Designing a minibinder against a HicB family protein

How does a small protein grip a surface crowded with negative charge? This site on a bacterial HicB family protein is rich in aspartate and glutamate, with strands offering backbone hydrogen bonds and a helix bearing aromatic rings. Polar groups buried here give up water and need partners in return.

Target sequence: MKEYKGYTATIEVADDVLHGEIIGIRDVVTFEADSIPELQRAFEDSVDDYLEFCASEGVKPGKSFSGQFIIRTTPDLHRRVHSAAATAGESVNAWVAQILERETVK

Starting binder: QPPRSIKIEIGKDSVLLQFGNESLELKKDDDKRLYAKKGDIRIRYRRKDGFSFAIQSSGSPEILELFREASRELFRAMRKVVDQ

A model of the two together, with the target as the first chain:
Amino acid sequence: MKEYKGYTATIEVADDVLHGEIIGIRDVVTFEADSIPELQRAFEDSVDDYLEFCASEGVKPGKSFSGQFIIRTTPDLHRRVHSAAATAGESVNAWVAQILERETVK
Amino acid sequence: QPPRSIKIEIGKDSVLLQFGNESLELKKDDDKRLYAKKGDIRIRYRRKDGFSFAIQSSGSPEILELFREASRELFRAMRKVVDQ
Repeated sequence: MKEYKGYTATIEVADDVLHGEIIGIRDVVTFEADSIPELQRAFEDSVDDYLEFCASEGVKPGKSFSGQFIIRTTPDLHRRVHSAAATAGESVNAWVAQILERETVK
Repeated sequence: QPPRSIKIEIGKDSVLLQFGNESLELKKDDDKRLYAKKGDIRIRYRRKDGFSFAIQSSGSPEILELFREASRELFRAMRKVVDQ
């Protein structure tokens, strides 16, 4: 999807429709389109409607890809990650971030 | 204990959501929209080539994740009510 007003989306084909979800925000915003030519318009309309909805409700819209997100995991994995970062002489954040960067290289 | 699923009931002019001990009814407020607000949860569906809904909850990320997981089923239920 082409970025629009700082938002992007993922697309899934289900039941003969294209189902999209805006990603990188806490709020849940989804859209559907019946065809690929209509997909970008449906996405942009959903962004505009989301922003209008936030304004009408007096709430601040979420921003895509703030660089922050929460991972919920087991206490045991949390401990192992903490130990691995300490062994590497890095903060947990830095250690995890470099691994994520490595695993997500195009 | 956080709710584990959302039960969705489709009415003539509404969609009833049940999760844990909570319920929330999205009511048709014109021929293209469903809306509900309960506490800090706000949901709006708008028929406009698959337009979605937005949920804001400052107090429960688990509820937002629950809605995210059910988003396709919720979208279809809301679309069905609006298109009736």

The binder presents strands 4 to 6 and helix 1 to the site. Every structure and binding outcome here comes from computation, with nothing measured. Each round is compared with the parent sequence, the best design up to that point.

1. What does S52H/I55V do in the binder's strand 6? Computed binding is essentially unchanged, so the parent sequence stays. Binder S52 makes a backbone hydrogen bond with target T30, whereas H52 only grazes target D49. Binder V55 rests against target V28, which I55 hardly reaches, so a loss and a gain may cancel.

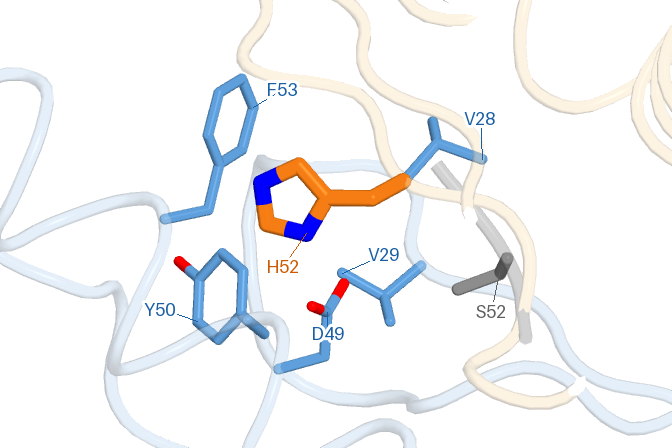
S52H near target V28, V29, D49, Y50 and F53, with the old binder overlaid on the new pose; close-ups show old side chains in gray, new in orange and target residues in blue. Only one of the repeated predictions is pictured each time, with dashes for its possible hydrogen bonds; the text goes by what most predictions agree on, which may be fewer bonds.

2. How does A54L/S57R/F75Q, spanning strand 6 and helix 1, fare? The predicted effect is positive, and all three swaps carry forward. Binder A54 touches target F53, while the longer leucine also reaches D27, Y50 and C54. Binder R57 loses serine's backbone bond to target R26. At binder position 75, a ring lying on target F31 and E32 becomes an amide that hydrogen-bonds to T30 and contacts H19 and E32. Broader packing and a new polar partner may each help, but their shares are unknown.

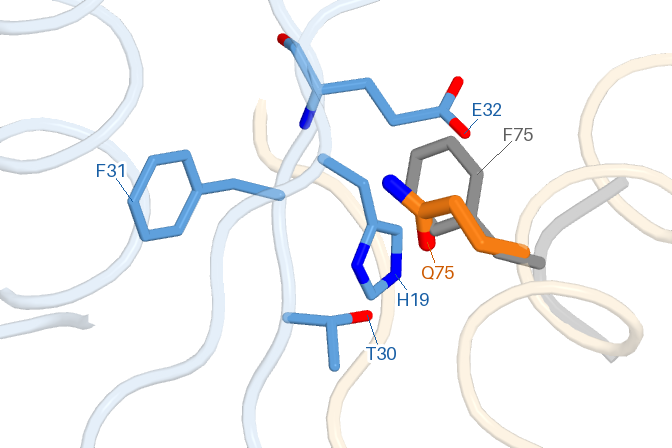
F75Q with target H19, T30, F31 and E32.

3. What happens with R72P in helix 1? The modelled interaction gets stronger, and proline joins the parent sequence. Binder R72 forms a salt bridge with target E12 and touches A14 and H19; proline keeps only H19. Elsewhere, binder S71 settles onto target T30 and binder F53 onto target D49. Proline usually strains a helix, but here it may let its neighbours sit better.

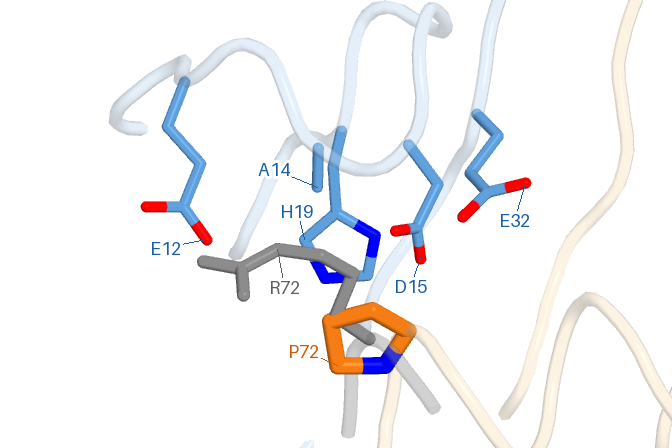
R72P with target E12, A14, D15, H19 and E32.

4. Where does Q56N/P72S/R76A take the design? Computed binding goes down sharply. Binder Q56 pairs its backbone with target V28, but N56 bonds to R26 instead. Binder S72 still touches target H19, while A76 gives up the salt bridge to target D15. The pose moves, and binder S52 loses the backbone bond it has in the parent to target E32. Disturbed strand pairing is a plausible cause, though no single swap can be blamed.

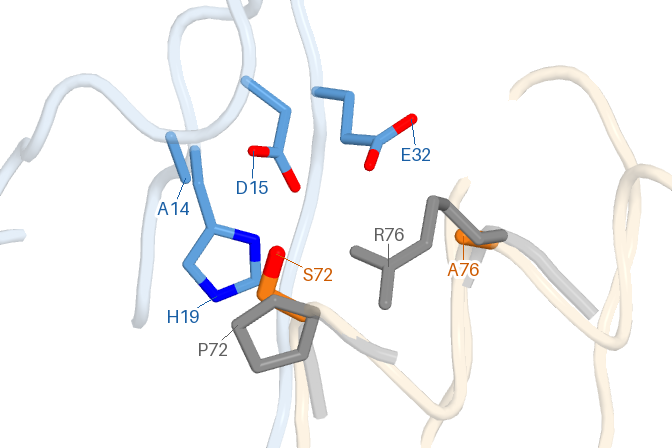
P72S and R76A with target A14, D15, H19 and E32.

5. What about R68H, in helix 1? Its predicted effect is negative. Binder R68 lies across target E21 and V28, forming a salt bridge with E21. Histidine still touches and hydrogen-bonds to E21, but loses the charge pairing and V28. Being shorter and mostly neutral, it probably cannot do both of arginine's jobs.

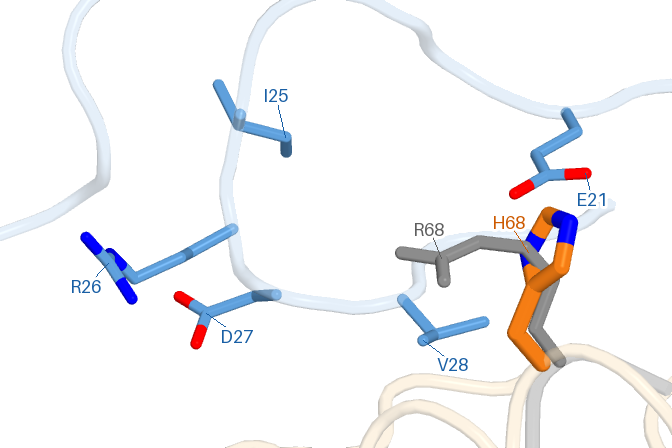
R68H with target E21, I25, R26, D27 and V28.

6. Does L54I, an exchange of isomers in strand 6, make a difference? The modelled interaction gets weaker. In the current parent, binder L54 makes a backbone hydrogen bond with target T30; I54 lacks it and just brushes V28. Since the two are similarly hydrophobic, shape is the likely issue, with isoleucine branching closer to the backbone.

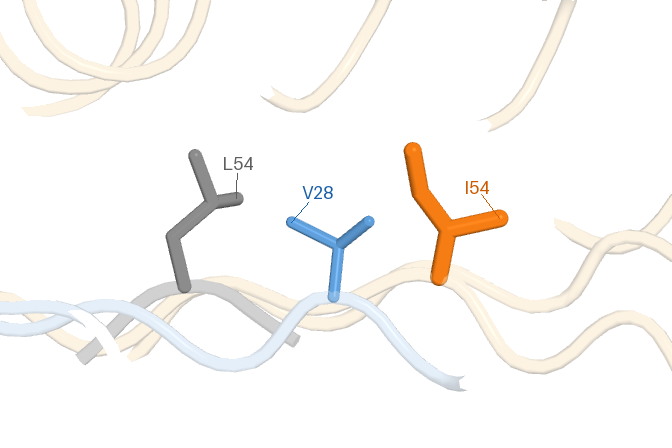
L54I near target V28, with the old binder overlaid on the new pose.

7. Next door, what follows from F53V? Computed binding goes down. The binder's phenylalanine lies against target F31, D45, S46 and D49, between strand and helix, whereas valine scarcely reaches V28 and V29. Backbone bonds from binder S52 and L54 to target E32 and T30 also disappear. Valine seems to leave this spot without a useful contact, unsettling the strand.

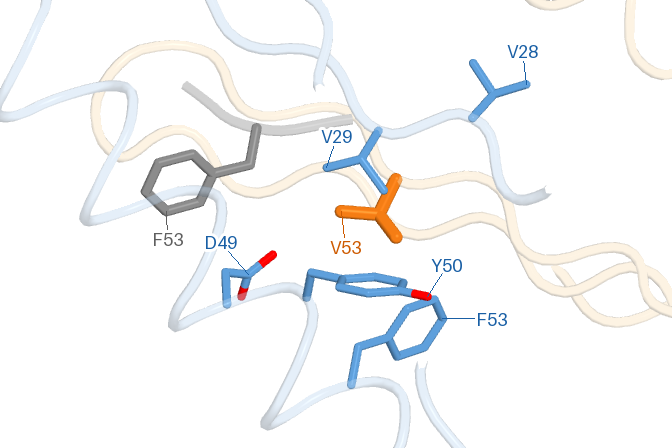
F53V near target V28, V29, D49, Y50 and F53, with the old binder overlaid on the new pose.

8. What comes of R42D/L54Y, in strands 5 and 6? The predicted effect is strongly negative. Binder D42 still touches target F53, but sets a negative charge beside E57, formerly arginine's salt-bridge partner. Binder Y54 loses the backbone bond to target T30. Repulsion and a poorly fitting ring could each contribute, and a new bridge from binder K37 to target E57 does not compensate.

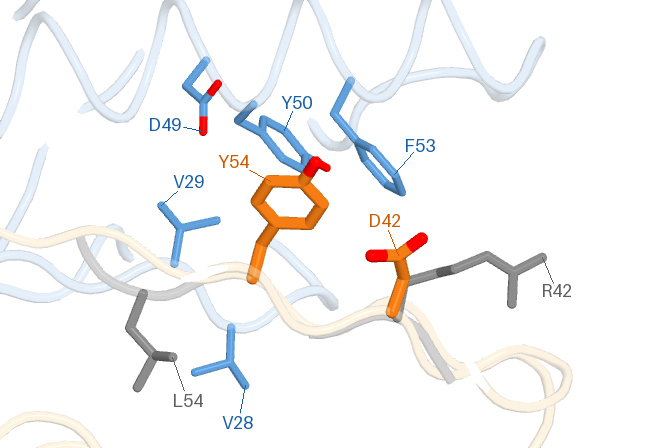
L54Y and R42D, with target V28, V29, D49, Y50 and F53 drawn and the old binder overlaid on the new pose.

9. How does the model respond to S60A/Q75E, in a loop and helix 1? The modelled interaction gets much weaker. Binder position 60 has no lasting target contact either way. Binder E75 keeps the hydrogen bond to target T30 but brings a like charge against E32, and binder S52 loses its backbone bond to that residue. Repulsion is the natural suspect, although the loop swap is not tested separately.

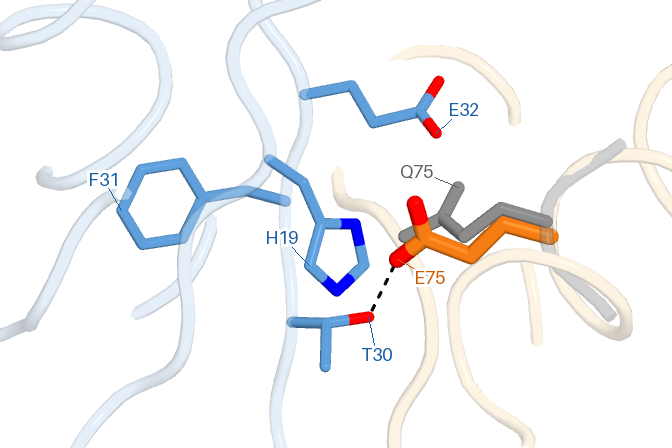
Q75E with target H19, T30, F31 and E32.

10. What does L54N do on its own? Computed binding falls steeply. Binder N54 touches target F53 instead of pairing with T30, and binder R44 loses its salt bridge to target E52. Asparagine is roughly leucine's shape but polar, so hydrophobic character appears to matter here too.

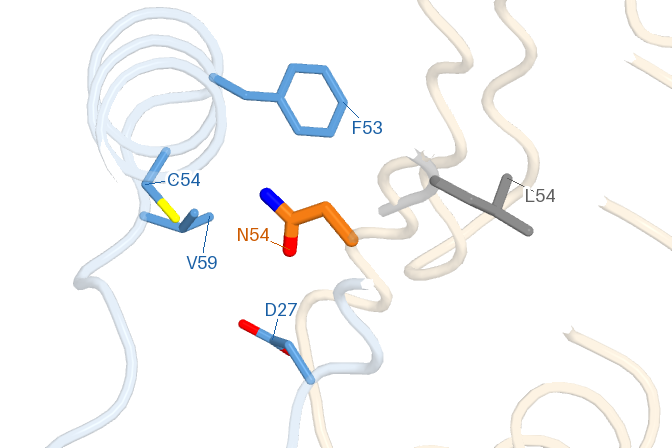
L54N with target D27, F53, C54 and V59.

11. And F51R/P61D, in strand 6 and helix 1? Computed binding goes up, and both swaps enter the parent sequence. Binder F51 rests on target R41, A42 and D45. Arginine keeps contact with R41 and A42 and adds salt bridges to E38 and D45, despite R41's like charge. Binder D61 forms a salt bridge with target R26, which proline only skims. Each swap matches a local charge, and either could supply the gain.

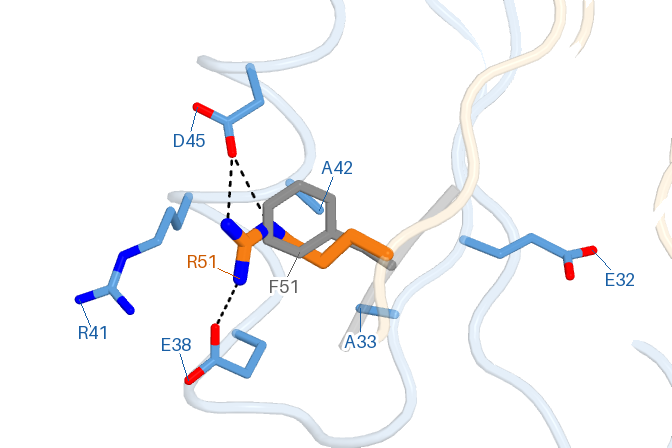
F51R with target E32, A33, E38, R41, A42 and D45.

12. What is the result of I41A/F53T/R76K? Predicted binding holds about level, and the parent sequence is retained. Binder position 41 stays clear of the target, and K76 no longer bridges to target D15. Binder T53 gives up target F31, A42 and D45, but touches S46 and hydrogen-bonds to D49. Threonine resembles valine in size, so its hydroxyl may offset the missing ring, though the accompanying swaps cloud the comparison.

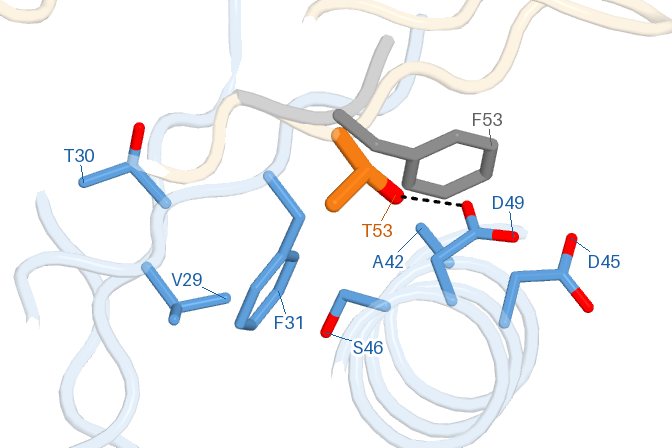
F53T with target V29, T30, F31, A42, D45, S46 and D49.

13. How does R46E/R57A/L64F play out? The modelled interaction weakens greatly. In binder strand 5, E46 turns a salt bridge with target D49 into a like-charge encounter. Binder R57 by now bridges to target D27 and touches V59, and alanine loses both. In helix 1, binder F64 extends leucine's contact with target R26 to D27 and V28. The lost charge pairs may outweigh that packing, or the ring may itself be disruptive.

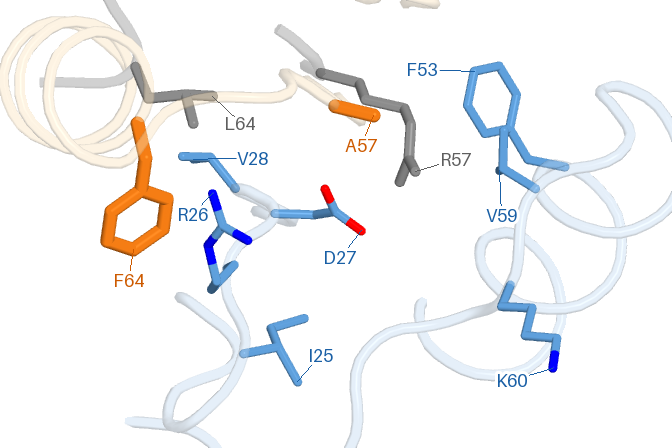
L64F and R57A with target I25, R26, D27, V28, F53, V59 and K60.

14. What should we expect from L54F/F67Y/R76N? The predicted effect is negative, and large. Binder F54 keeps the backbone bond to target T30 and leans on V28. Binder Y67 loses a faint contact with target V28, and N76 loses the D15 bridge. Binder S71 and Q75 also lose contacts with target T30. Since round 12 tolerates losing the D15 bridge, the added bulk may be involved, but the contacts leave this unsettled.

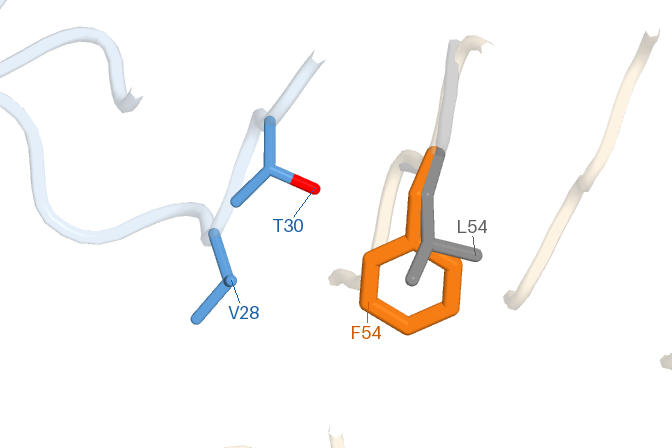
L54F with target V28 and T30.

15. What does R44G do in strand 5? Computed binding goes down. Binder R44 forms salt bridges with target D49 and E52, hydrogen-bonds to the D49 backbone and lies on target F53. Glycine keeps none of this, and its flexibility may also loosen the strand.

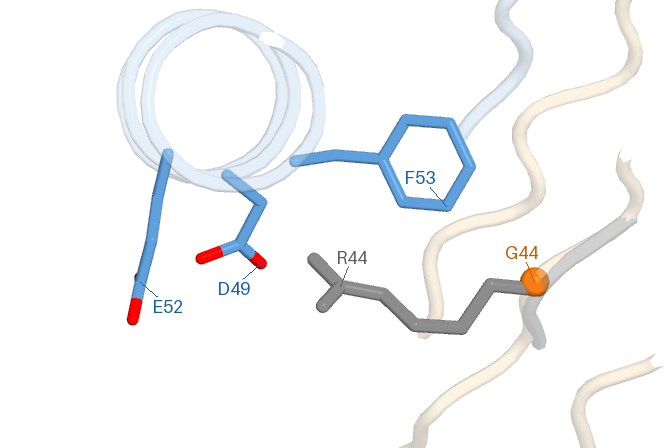
R44G with target D49, E52 and F53.

16. How does the pair R42K/L54N compare? The modelled interaction gets far weaker. Binder K42 preserves arginine's contact with target F53 and its bridge to E57. Binder N54 this time keeps the backbone bond to target T30 and adds further hydrogen bonding to it, but binder R44 again loses its bridge to target E52. L54N alone is similarly costly in the predictions, so it could explain the drop, leaving lysine's effect unknown.

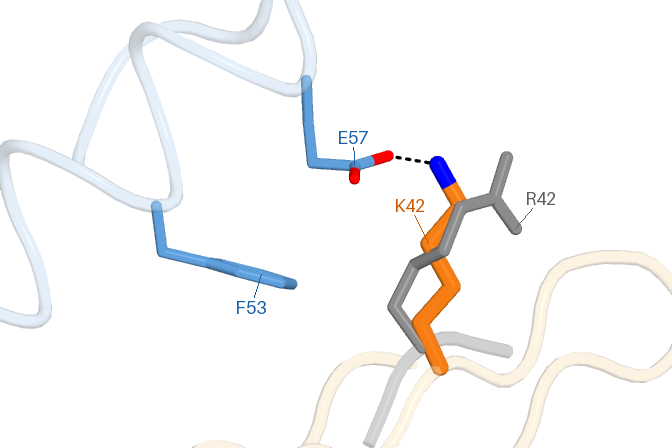
R42K with target F53 and E57.

17. What does R51E/Q56R bring to strand 6? Computed binding drops a long way. Binder E51 forfeits the bridges to target E38 and D45 and sits near the like charge of E32. Binder R56 gains a bridge to target D27 but loses backbone pairing with V28. Charge reversal and disturbed pairing probably outweigh the new bridge.

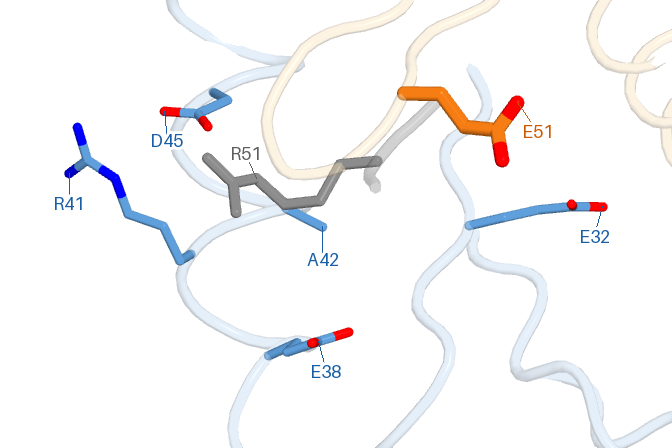
R51E with target E32, E38, R41, A42 and D45.

The best design overall comes from round 11 and carries F51R/A54L/S57R/P61D/R72P/F75Q. Its modelled interaction is far stronger than the starting binder's, and its interface is predicted with confidence.

Final binder: QPPRSIKIEIGKDSVLLQFGNESLELKKDDDKRLYAKKGDIRIRYRRKDGRSFLIQRSGSDEILELFREASPELQRAMRKVVDQ

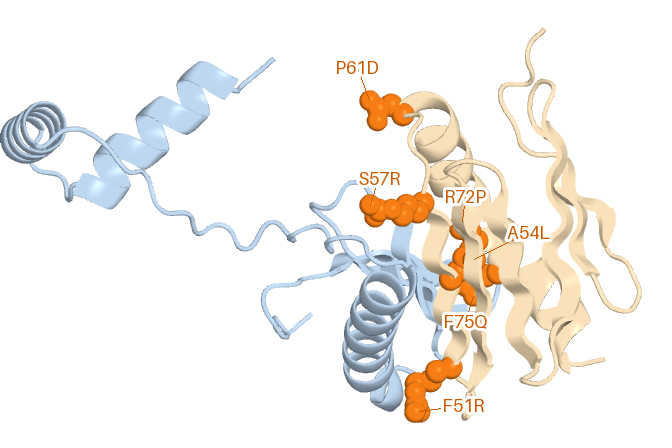
The final complex, with the target in pale blue, the binder in pale orange and side chains that differ from the start as orange spheres.

So what does this target want? The predictions favor a paired strand, with the backbones of binder S52, L54 and Q56 bonded to target E32, T30 and V28. Leucine is preferred at binder position 54. Phenylalanine suits binder position 53, where threonine may be tolerated, and binder I55 rests on target V29, D49, Y50 and F53.

Around this strand, the predictions favor locally matched charges. The clearest cases are binder R44, facing target D49 and E52, and binder R68, facing target E21. Support comes only from combined swaps for arginines at binder positions 42, 46, 51 and 57, opposite target E57, D49, E38 with D45, and D27 respectively. The same caveat covers binder D61 by target R26 and neutral binder Q75 by target T30. At binder position 72, proline beside target H19 is favored over arginine, despite the lost salt bridge.

On these predictions, avoid acids at binder positions 42, 46, 51 and 75, glycine at 44, histidine at 68 and valine at 53. At binder position 54, avoid isoleucine, asparagine and probably aromatic rings.